The target is a GAF domain-containing protein from an Actinomycetes bacterium.

Target sequence: MDLDEYIAATVARLHRDERSFDWVGVYVVEGDTLVLGPYEGKPTDHDSIPAGQGVCGAVAASGLTEIVPDVRIRPGHIACDLNTRSEVVVPIVVRGEVFGVLDVDSDTLDAFGEREVGVIERAAKEIAARV

Starting nanobody, numbered sequentially along the chain: QVQLQESGGGLVQAGGSLRLSCAASRSDDIFLSMNWYRQPPGMQRELVATISIFGRIKYADSVKGRFTISRDRARNTVYLQMNSLKPEDTGVYYCNAHVYDRGSFKFEDYWGQGTQVTVSS

This is the structural model for those sequences.
């Protein structure tokens, strides 16, 4: 299975299997930009995100998972949809370098506990293993 | 290391069409995007069209509706169909690829040598 097909299948599985995962997508690092890859959920206007912008940009720079219980009070949040209330972004790390990020939005406030974050982090590691 | 080879340029009358091809050398690296740039006479190189590994496409405003980028994954080749050509489209067209190099674990840019497109009035 090609990398892009694997990512698409992973994103679809997360979106299908988790009721609170209202939008699931991957952005891949290209220079100073995160470029949108496969996603499930409502369409987004954010086909690309400049370095350091939004939660995705911050995670790409830091290499650390960010959990946002309430997007309305997070400075610099980039809303994909008006209904989004919480977000988790997990880095996809390959040999110490951030390859991309796995971004999960929920219309539910504080939707991401330890279990949900663990599911998302496990998926990011599975993607990284395919790179 | 990746090598890119453009073809399909030439001389064409305004209103005509050309199809450019860019073949990438075989590689187990990850081609994140393949892109067309152009350099008009006496000007800086500018982006014309991009297609990502995921099939997402963007065009420069000046070519929207006239140019179509496409990719043949089996041949590792990207195409630019250029219709309704104008004298302003004259320039050297370059193929570019953004690649994750699995050997060095680094993101790299590769450029072709370019192919001339000349649109006469």
């Amino acid at each position: 299975m090609d990398l892009d097909e694997y990512i698409a299948a992973t994103v679809a599985r997360l979106h299908r299997d988790e009721r609170s995962f209202d939008w699931v997508g991957v952005y891949v690092v290209e220079g100073d930009t995160l470029v949108l890859g496969p996603y499930e959920g409502k369409p987004t206007d954010h086909d690309s995100i400049p370095a350091g912008q939004g939660v995705c940009g911050a995670v790409a720079a830091s290499g650390l998972t960010e959990i946002v219980p309430d997007v309305r009070i997070r400075p610099g949040h980039i809303a994909c949809d008006l209904n989004t209330r919480s977000e988790v972004v997990v880095p996809i790390v390959v040999r110490g370098e951030v390859f991309g990020v796995l971004d999960v939005d929920s219309d539910t406030l504080d939707a991401f506990g330890e279990r949900e974050v663990g599911v998302i982090e496990r998926a990011a590691k599975e993607i990284a293993a395919r790179v | 290391q990746v090598q890119l080879q453009e073809s399909g340029g030439g001389l064409v009358q305004a209103g005509g069409s050309l199809r450019l091809s860019c073949a990438a050398s075989r590689s187990d690296d990850i081609f994140l995007s393949m892109n067309w740039y152009r350099q008009p006479p006496g000007m800086q190189r500018e982006l014309v069209a991009t297609i990502s590994i995921f099939g997402r496409i963007k065009y420069a405003d000046s070519v929207k509706g006239r140019f179509t980028i496409s990719r043949d994954r089996a041949r590792n080749t990207v195409y630019l169909q250029m219709n309704s050509l104008k004298p302003e489209d004259t320039g050297v067209y370059y193929c570019n690829a953004h690649v994750y190099d699995r050997g060095s674990f680094k993101f790299e840019d590769y450029w072709g040598q370019g192919t001339q497109v000349t649109v006469s009035s």

Every structure and binding outcome here comes from computation rather than experiment.

The first mutant is I30K, in the binder's CDR1, where isoleucine rests against target L3, F99 and V131. Against the starting design, I30K is predicted to make a poorer binder. The model cannot place the mutant reliably, but a charged lysine is probably ill suited to these three hydrophobic neighbours. The starting design remains the current lead.

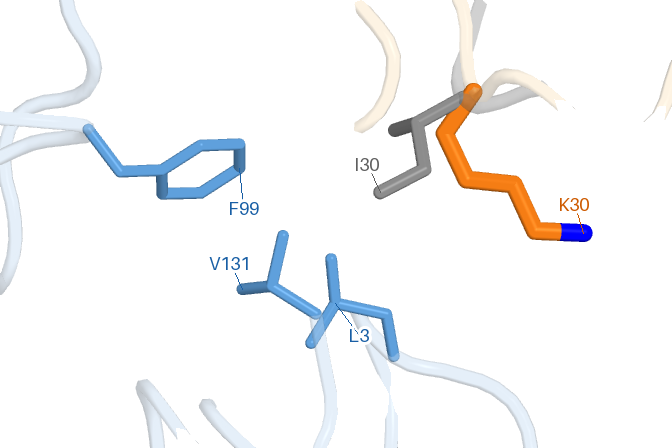
I30K laid onto the starting pose beside target L3, F99 and V131, with the old side chain gray, the new one orange and target residues blue. Only one of the repeated predictions is pictured each time, with dashes for its possible hydrogen bonds; some don't hold up in repeat predictions, and the text doesn't count them.

I53M changes a CDR2 residue that only grazes target D4. For this mutant, binding to the target probably improves. Methionine settles against both target L3 and D4, suggesting that its longer, flexible chain reaches a surface that isoleucine cannot. I53M is carried forward as the current lead.

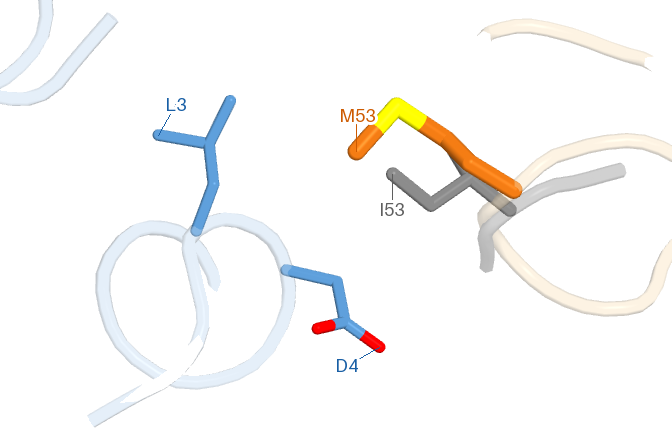
I53M beside target L3 and D4.

M53I+F105Y changes the methionine lying against target L3 and D4, along with a CDR3 phenylalanine that leans on target R95. Compared with the current lead, predicted binding is weaker. Binder Y105 still meets target R95, while binder I53 again only skims target D4. Undoing I53M could account for the loss, so the tyrosine's own effect is unclear.

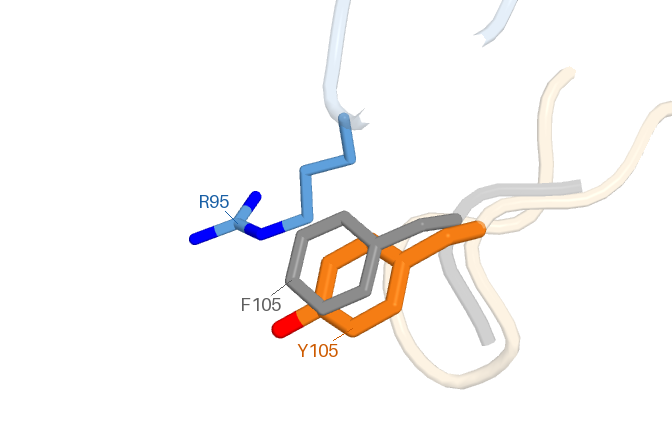
F105Y beside target R95.

F54Y adds a hydroxyl to a CDR2 ring nestled among target D4, I7, V28, G37 and P38. The binder with F54Y is modelled as a far weaker hit than the current lead. No dependable pose emerges. A likely explanation is that this largely nonpolar pocket has little room for a hydroxyl and cannot repay the cost of burying it.

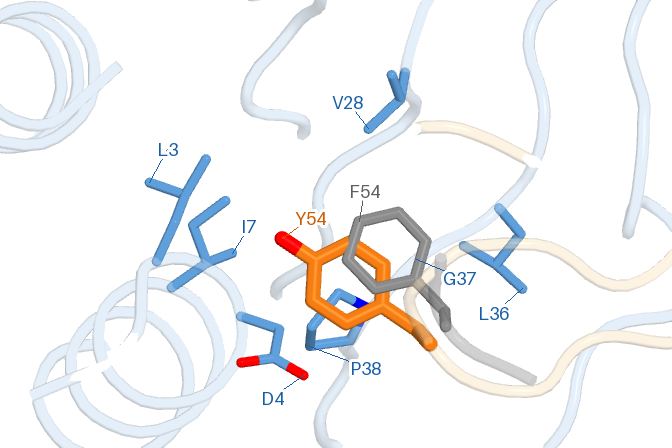
F54Y among target D4, I7, V28, G37 and P38.

S52K+F54D replaces the same ring and a CDR2 serine that brushes target E30 and V35. With both edits in place, predicted binding falls sharply. The binder's placement becomes uncertain. Aspartate would exchange a broad nonpolar surface for a negative charge near target D4, which seems unfavourable, though the lysine may also contribute.

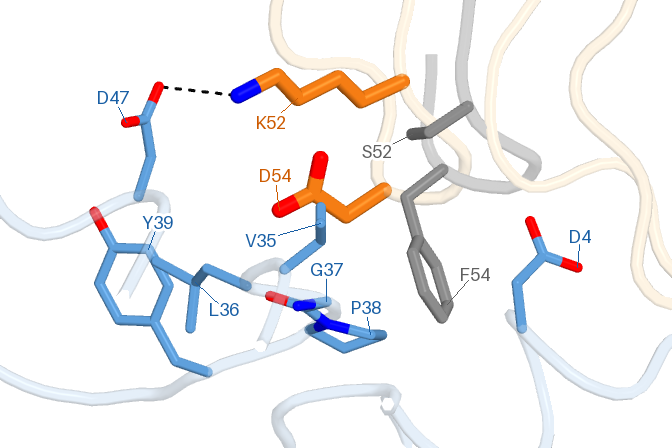
S52K+F54D near target D4, V35, G37, P38 and D47.

R102D reverses the charge of a CDR3 arginine that, in the current lead, hydrogen-bonds to the backbone of target R130. The expectation is that R102D weakens binding greatly. There is no trustworthy structure to inspect, but an aspartate side chain is shorter and cannot donate a hydrogen bond to a backbone carbonyl, so that link is probably lost.

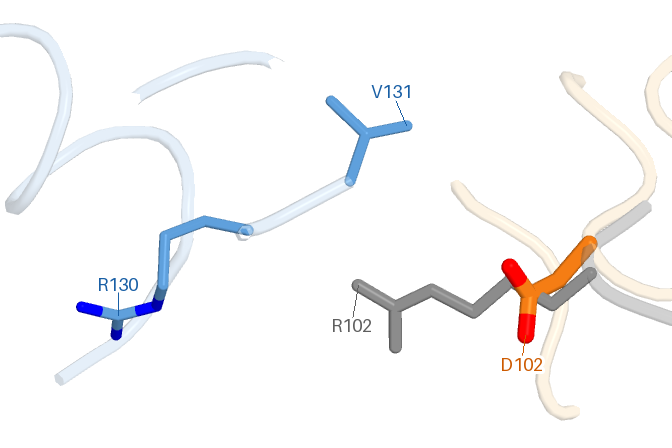
R102D beside target R130 and V131.

L32N alters a CDR1 leucine that sits against target E30 and F99. Against the current lead, L32N is predicted to leave a much poorer binder. The model finds no convincing complex. Asparagine is close to leucine in shape but polar, which suggests that nonpolar contact, notably with the ring of target F99, matters here.

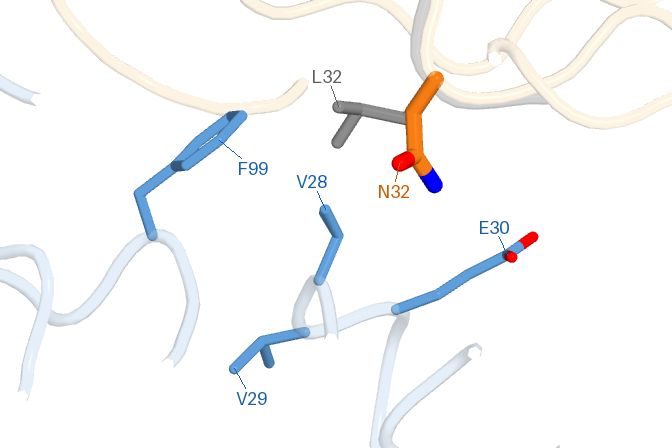
L32N near target V28, V29, E30 and F99.

S33T+S52N enlarges two binder serines: S33 hydrogen-bonds to target E30, and S52 lightly touches target E30 and V35. For this mutant, binding probably deteriorates. Binder T33 loses the hydrogen bond, and binder N52 makes only the same glancing contacts as before. Elsewhere, binder I30 parts from target V131, binder F107 from target F99, and binder R56 from the backbone of target G37. The added bulk may shift the whole binder, although neither edit can be singled out.

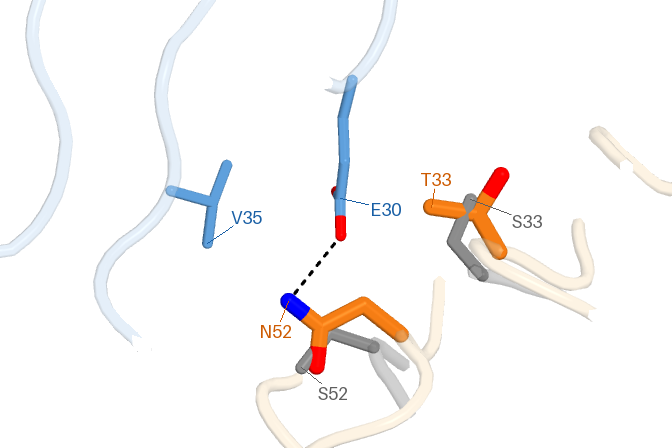
S33T+S52N beside target E30 and V35.

I30Y+S52M replaces the isoleucine that now contacts target L3 and V131, plus the serine at the edge of target E30 and V35. Set against the current lead, this mutant is computed to bind far more weakly. Its pose is unresolved. Both new side chains are larger, so crowding at either site is plausible, but no contacts are available to confirm it.

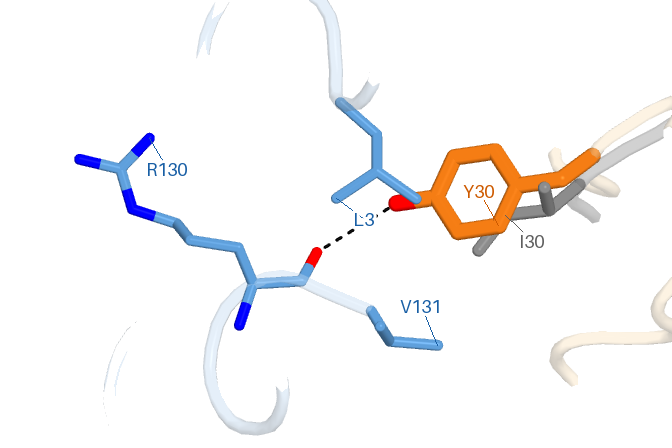
I30Y near target L3, R130 and V131.

F54M+R102F changes the ring in the pocket around target I7, V28 and P38, and the arginine bonded to the backbone of target R130. The binder with this pair is predicted to be a much weaker hit than the current lead. It cannot be positioned with confidence. Losing the ring's shape, the hydrogen bond or both could be responsible.

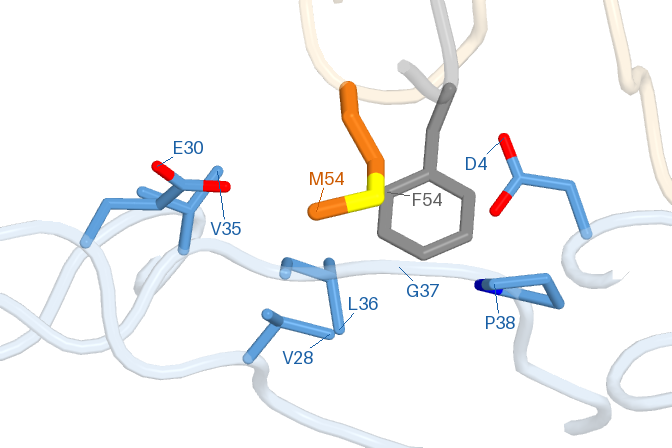
F54M in the double mutant, near target D4, V28, L36, G37 and P38.

F54M alone keeps binder R102 and changes only the ring that touches target D4, I7, V28, G37 and P38. With F54M in place, computed binding drops steeply. Again no reliable pose results, so this edit is enough for a large loss. Since neither flexible, hydrophobic methionine nor aromatic tyrosine can stand in, the pocket appears to need a flat, wholly nonpolar ring. The current lead still carries only I53M.

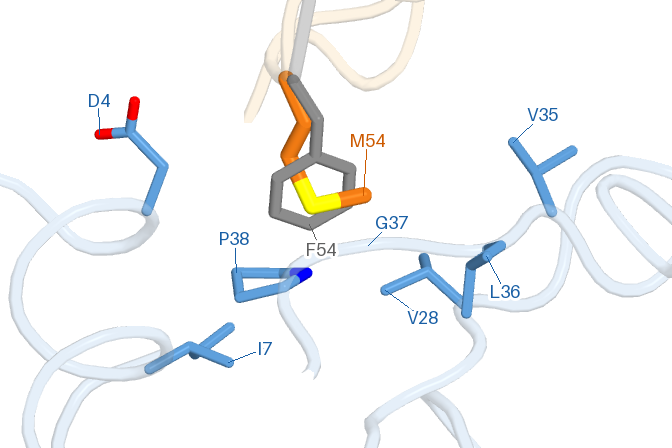
F54M laid onto the current lead's pose among target D4, I7, V28, G37 and P38.

L32I+H98K edits the CDR1 leucine against target E30 and F99, and a CDR3 histidine that also contacts target E30. The prediction is that the pair strengthens binding. Binder I32 keeps the leucine's partners and adds target V28, while binder K98 stays against target E30. A salt bridge between binder framework residue R73 and target D2 disappears. Isoleucine may fit the nonpolar surface more closely, and lysine may complement the charge of target E30, though no salt bridge is seen there. Their effects cannot be separated, and both join the current lead.

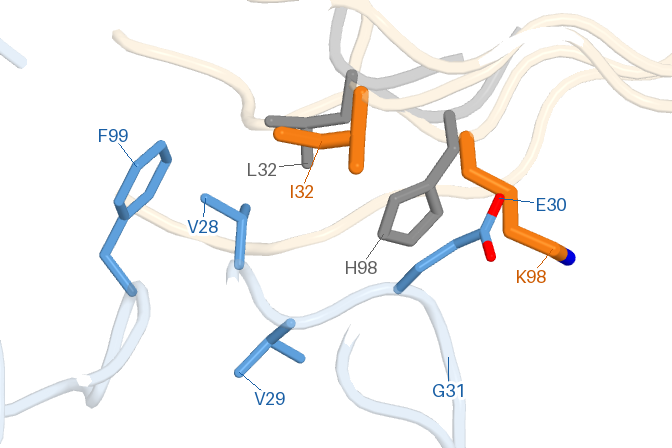
L32I+H98K near target V28, V29, E30, G31 and F99.

Y100F removes the hydroxyl from a CDR3 tyrosine lying on target F99 and V131. Against the current lead, Y100F is predicted to give a far better binder. The new ring retains both contacts and also reaches target V94 and E97. Further contacts form between binder F54 and target L36, binder R102 and target V131, and binder F105 and target V94. Without a polar tip to accommodate, the ring probably sits deeper in this mostly hydrophobic patch and draws the loops closer. Y100F is carried forward.

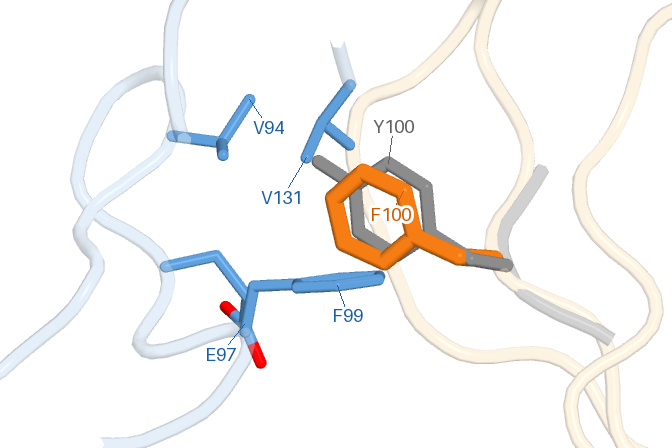
Y100F among target V94, E97, F99 and V131.

F107Y adds a hydroxyl to the CDR3 ring that meets target V29, E97 and F99. For this mutant, binding probably worsens. The tyrosine keeps target V29 and E97 and hydrogen-bonds to the backbone of target V98 and F99. However, its packing against target F99 is gone, and binder F54 loses target L36. The new bonds apparently do not make up for the lost packing and the cost of stripping water from the hydroxyl.

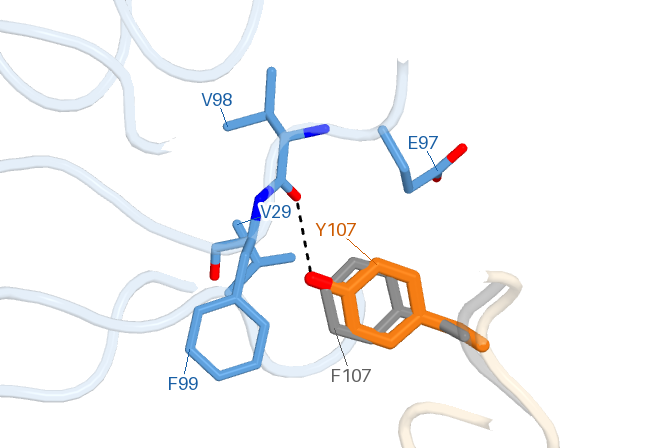
F107Y beside target V29, E97, V98 and F99.

I32Y+F100A enlarges the residue touching target V28, E30 and F99, and shrinks the one touching target V94, E97, F99 and V131. Relative to the current lead, modelled binding is far weaker. Binder A100 holds no steady contact, and binder Y32 misses target F99. In CDR1, binder I30 leaves target L3 and V131, and binder S33 no longer presses against target E30. Binder F105 gains target E97 and F99, and binder R102 forms a backbone hydrogen bond with target R95. This rearrangement seems unable to replace the missing ring, though the bulkier tyrosine may share the blame.

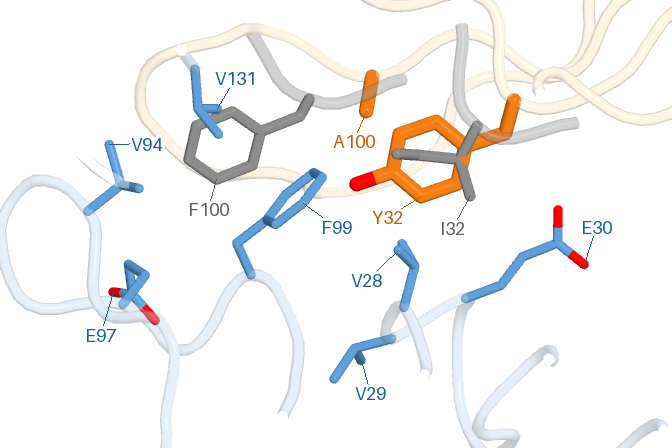
I32Y+F100A near target V28, E30, V94, E97, F99 and V131.

M53L changes the CDR2 methionine, which in the current lead only brushes target L3 and D4. The binder with M53L is predicted to be a comparable hit. Leucine rests on target D4, and binder R73 regains its salt bridge to target D2, while binder F54 loses target L36. These small changes may cancel out. The current lead keeps methionine.

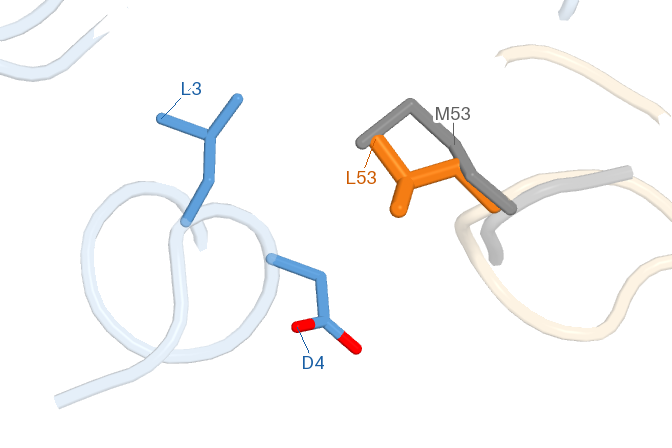
M53L beside target L3 and D4.

The best design overall is L32I+I53M+H98K+Y100F. It has a confidently modelled interface and is predicted to bind far better than the starting nanobody.

Final sequence: QVQLQESGGGLVQAGGSLRLSCAASRSDDIFISMNWYRQPPGMQRELVATISMFGRIKYADSVKGRFTISRDRARNTVYLQMNSLKPEDTGVYYCNAKVFDRGSFKFEDYWGQGTQVTVSS

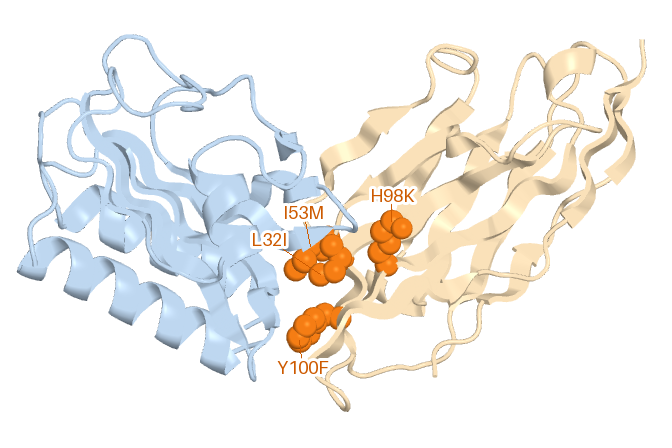
The final complex, with the target pale blue, the binder pale orange and the side chains of L32I+I53M+H98K+Y100F as orange spheres.

The predictions favour a binder built around closely fitting nonpolar rings. Binder F54 occupies the pocket formed by target D4, I7, V28 and L36 to P38, while binder F100 and F107 both lie against target E97 and F99. Phenylalanine is preferred to tyrosine at all three positions. Beside them, the predictions favour medium-sized hydrophobic side chains: isoleucine at binder 30, isoleucine at binder 32 (tested together with K98), and methionine or leucine at binder 53.

The favoured polar contacts are binder S33 hydrogen-bonding to target E30, with binder K98 nearby, and binder R102 bonding to the backbone of target R130. The final model also links binder R56 to the backbone of target L36 and G37, and has salt bridges from binder R73 to target D4 and from binder K106 to target E97, although no mutant tests these three binder residues.

The predictions argue against replacing binder F54, putting lysine at binder 30 or asparagine at 32, and reversing the charge at 102. Larger residues at binder 33 and 52, tyrosine at 30 or 32, and alanine at 100 also look unfavourable, but that evidence comes only from paired edits.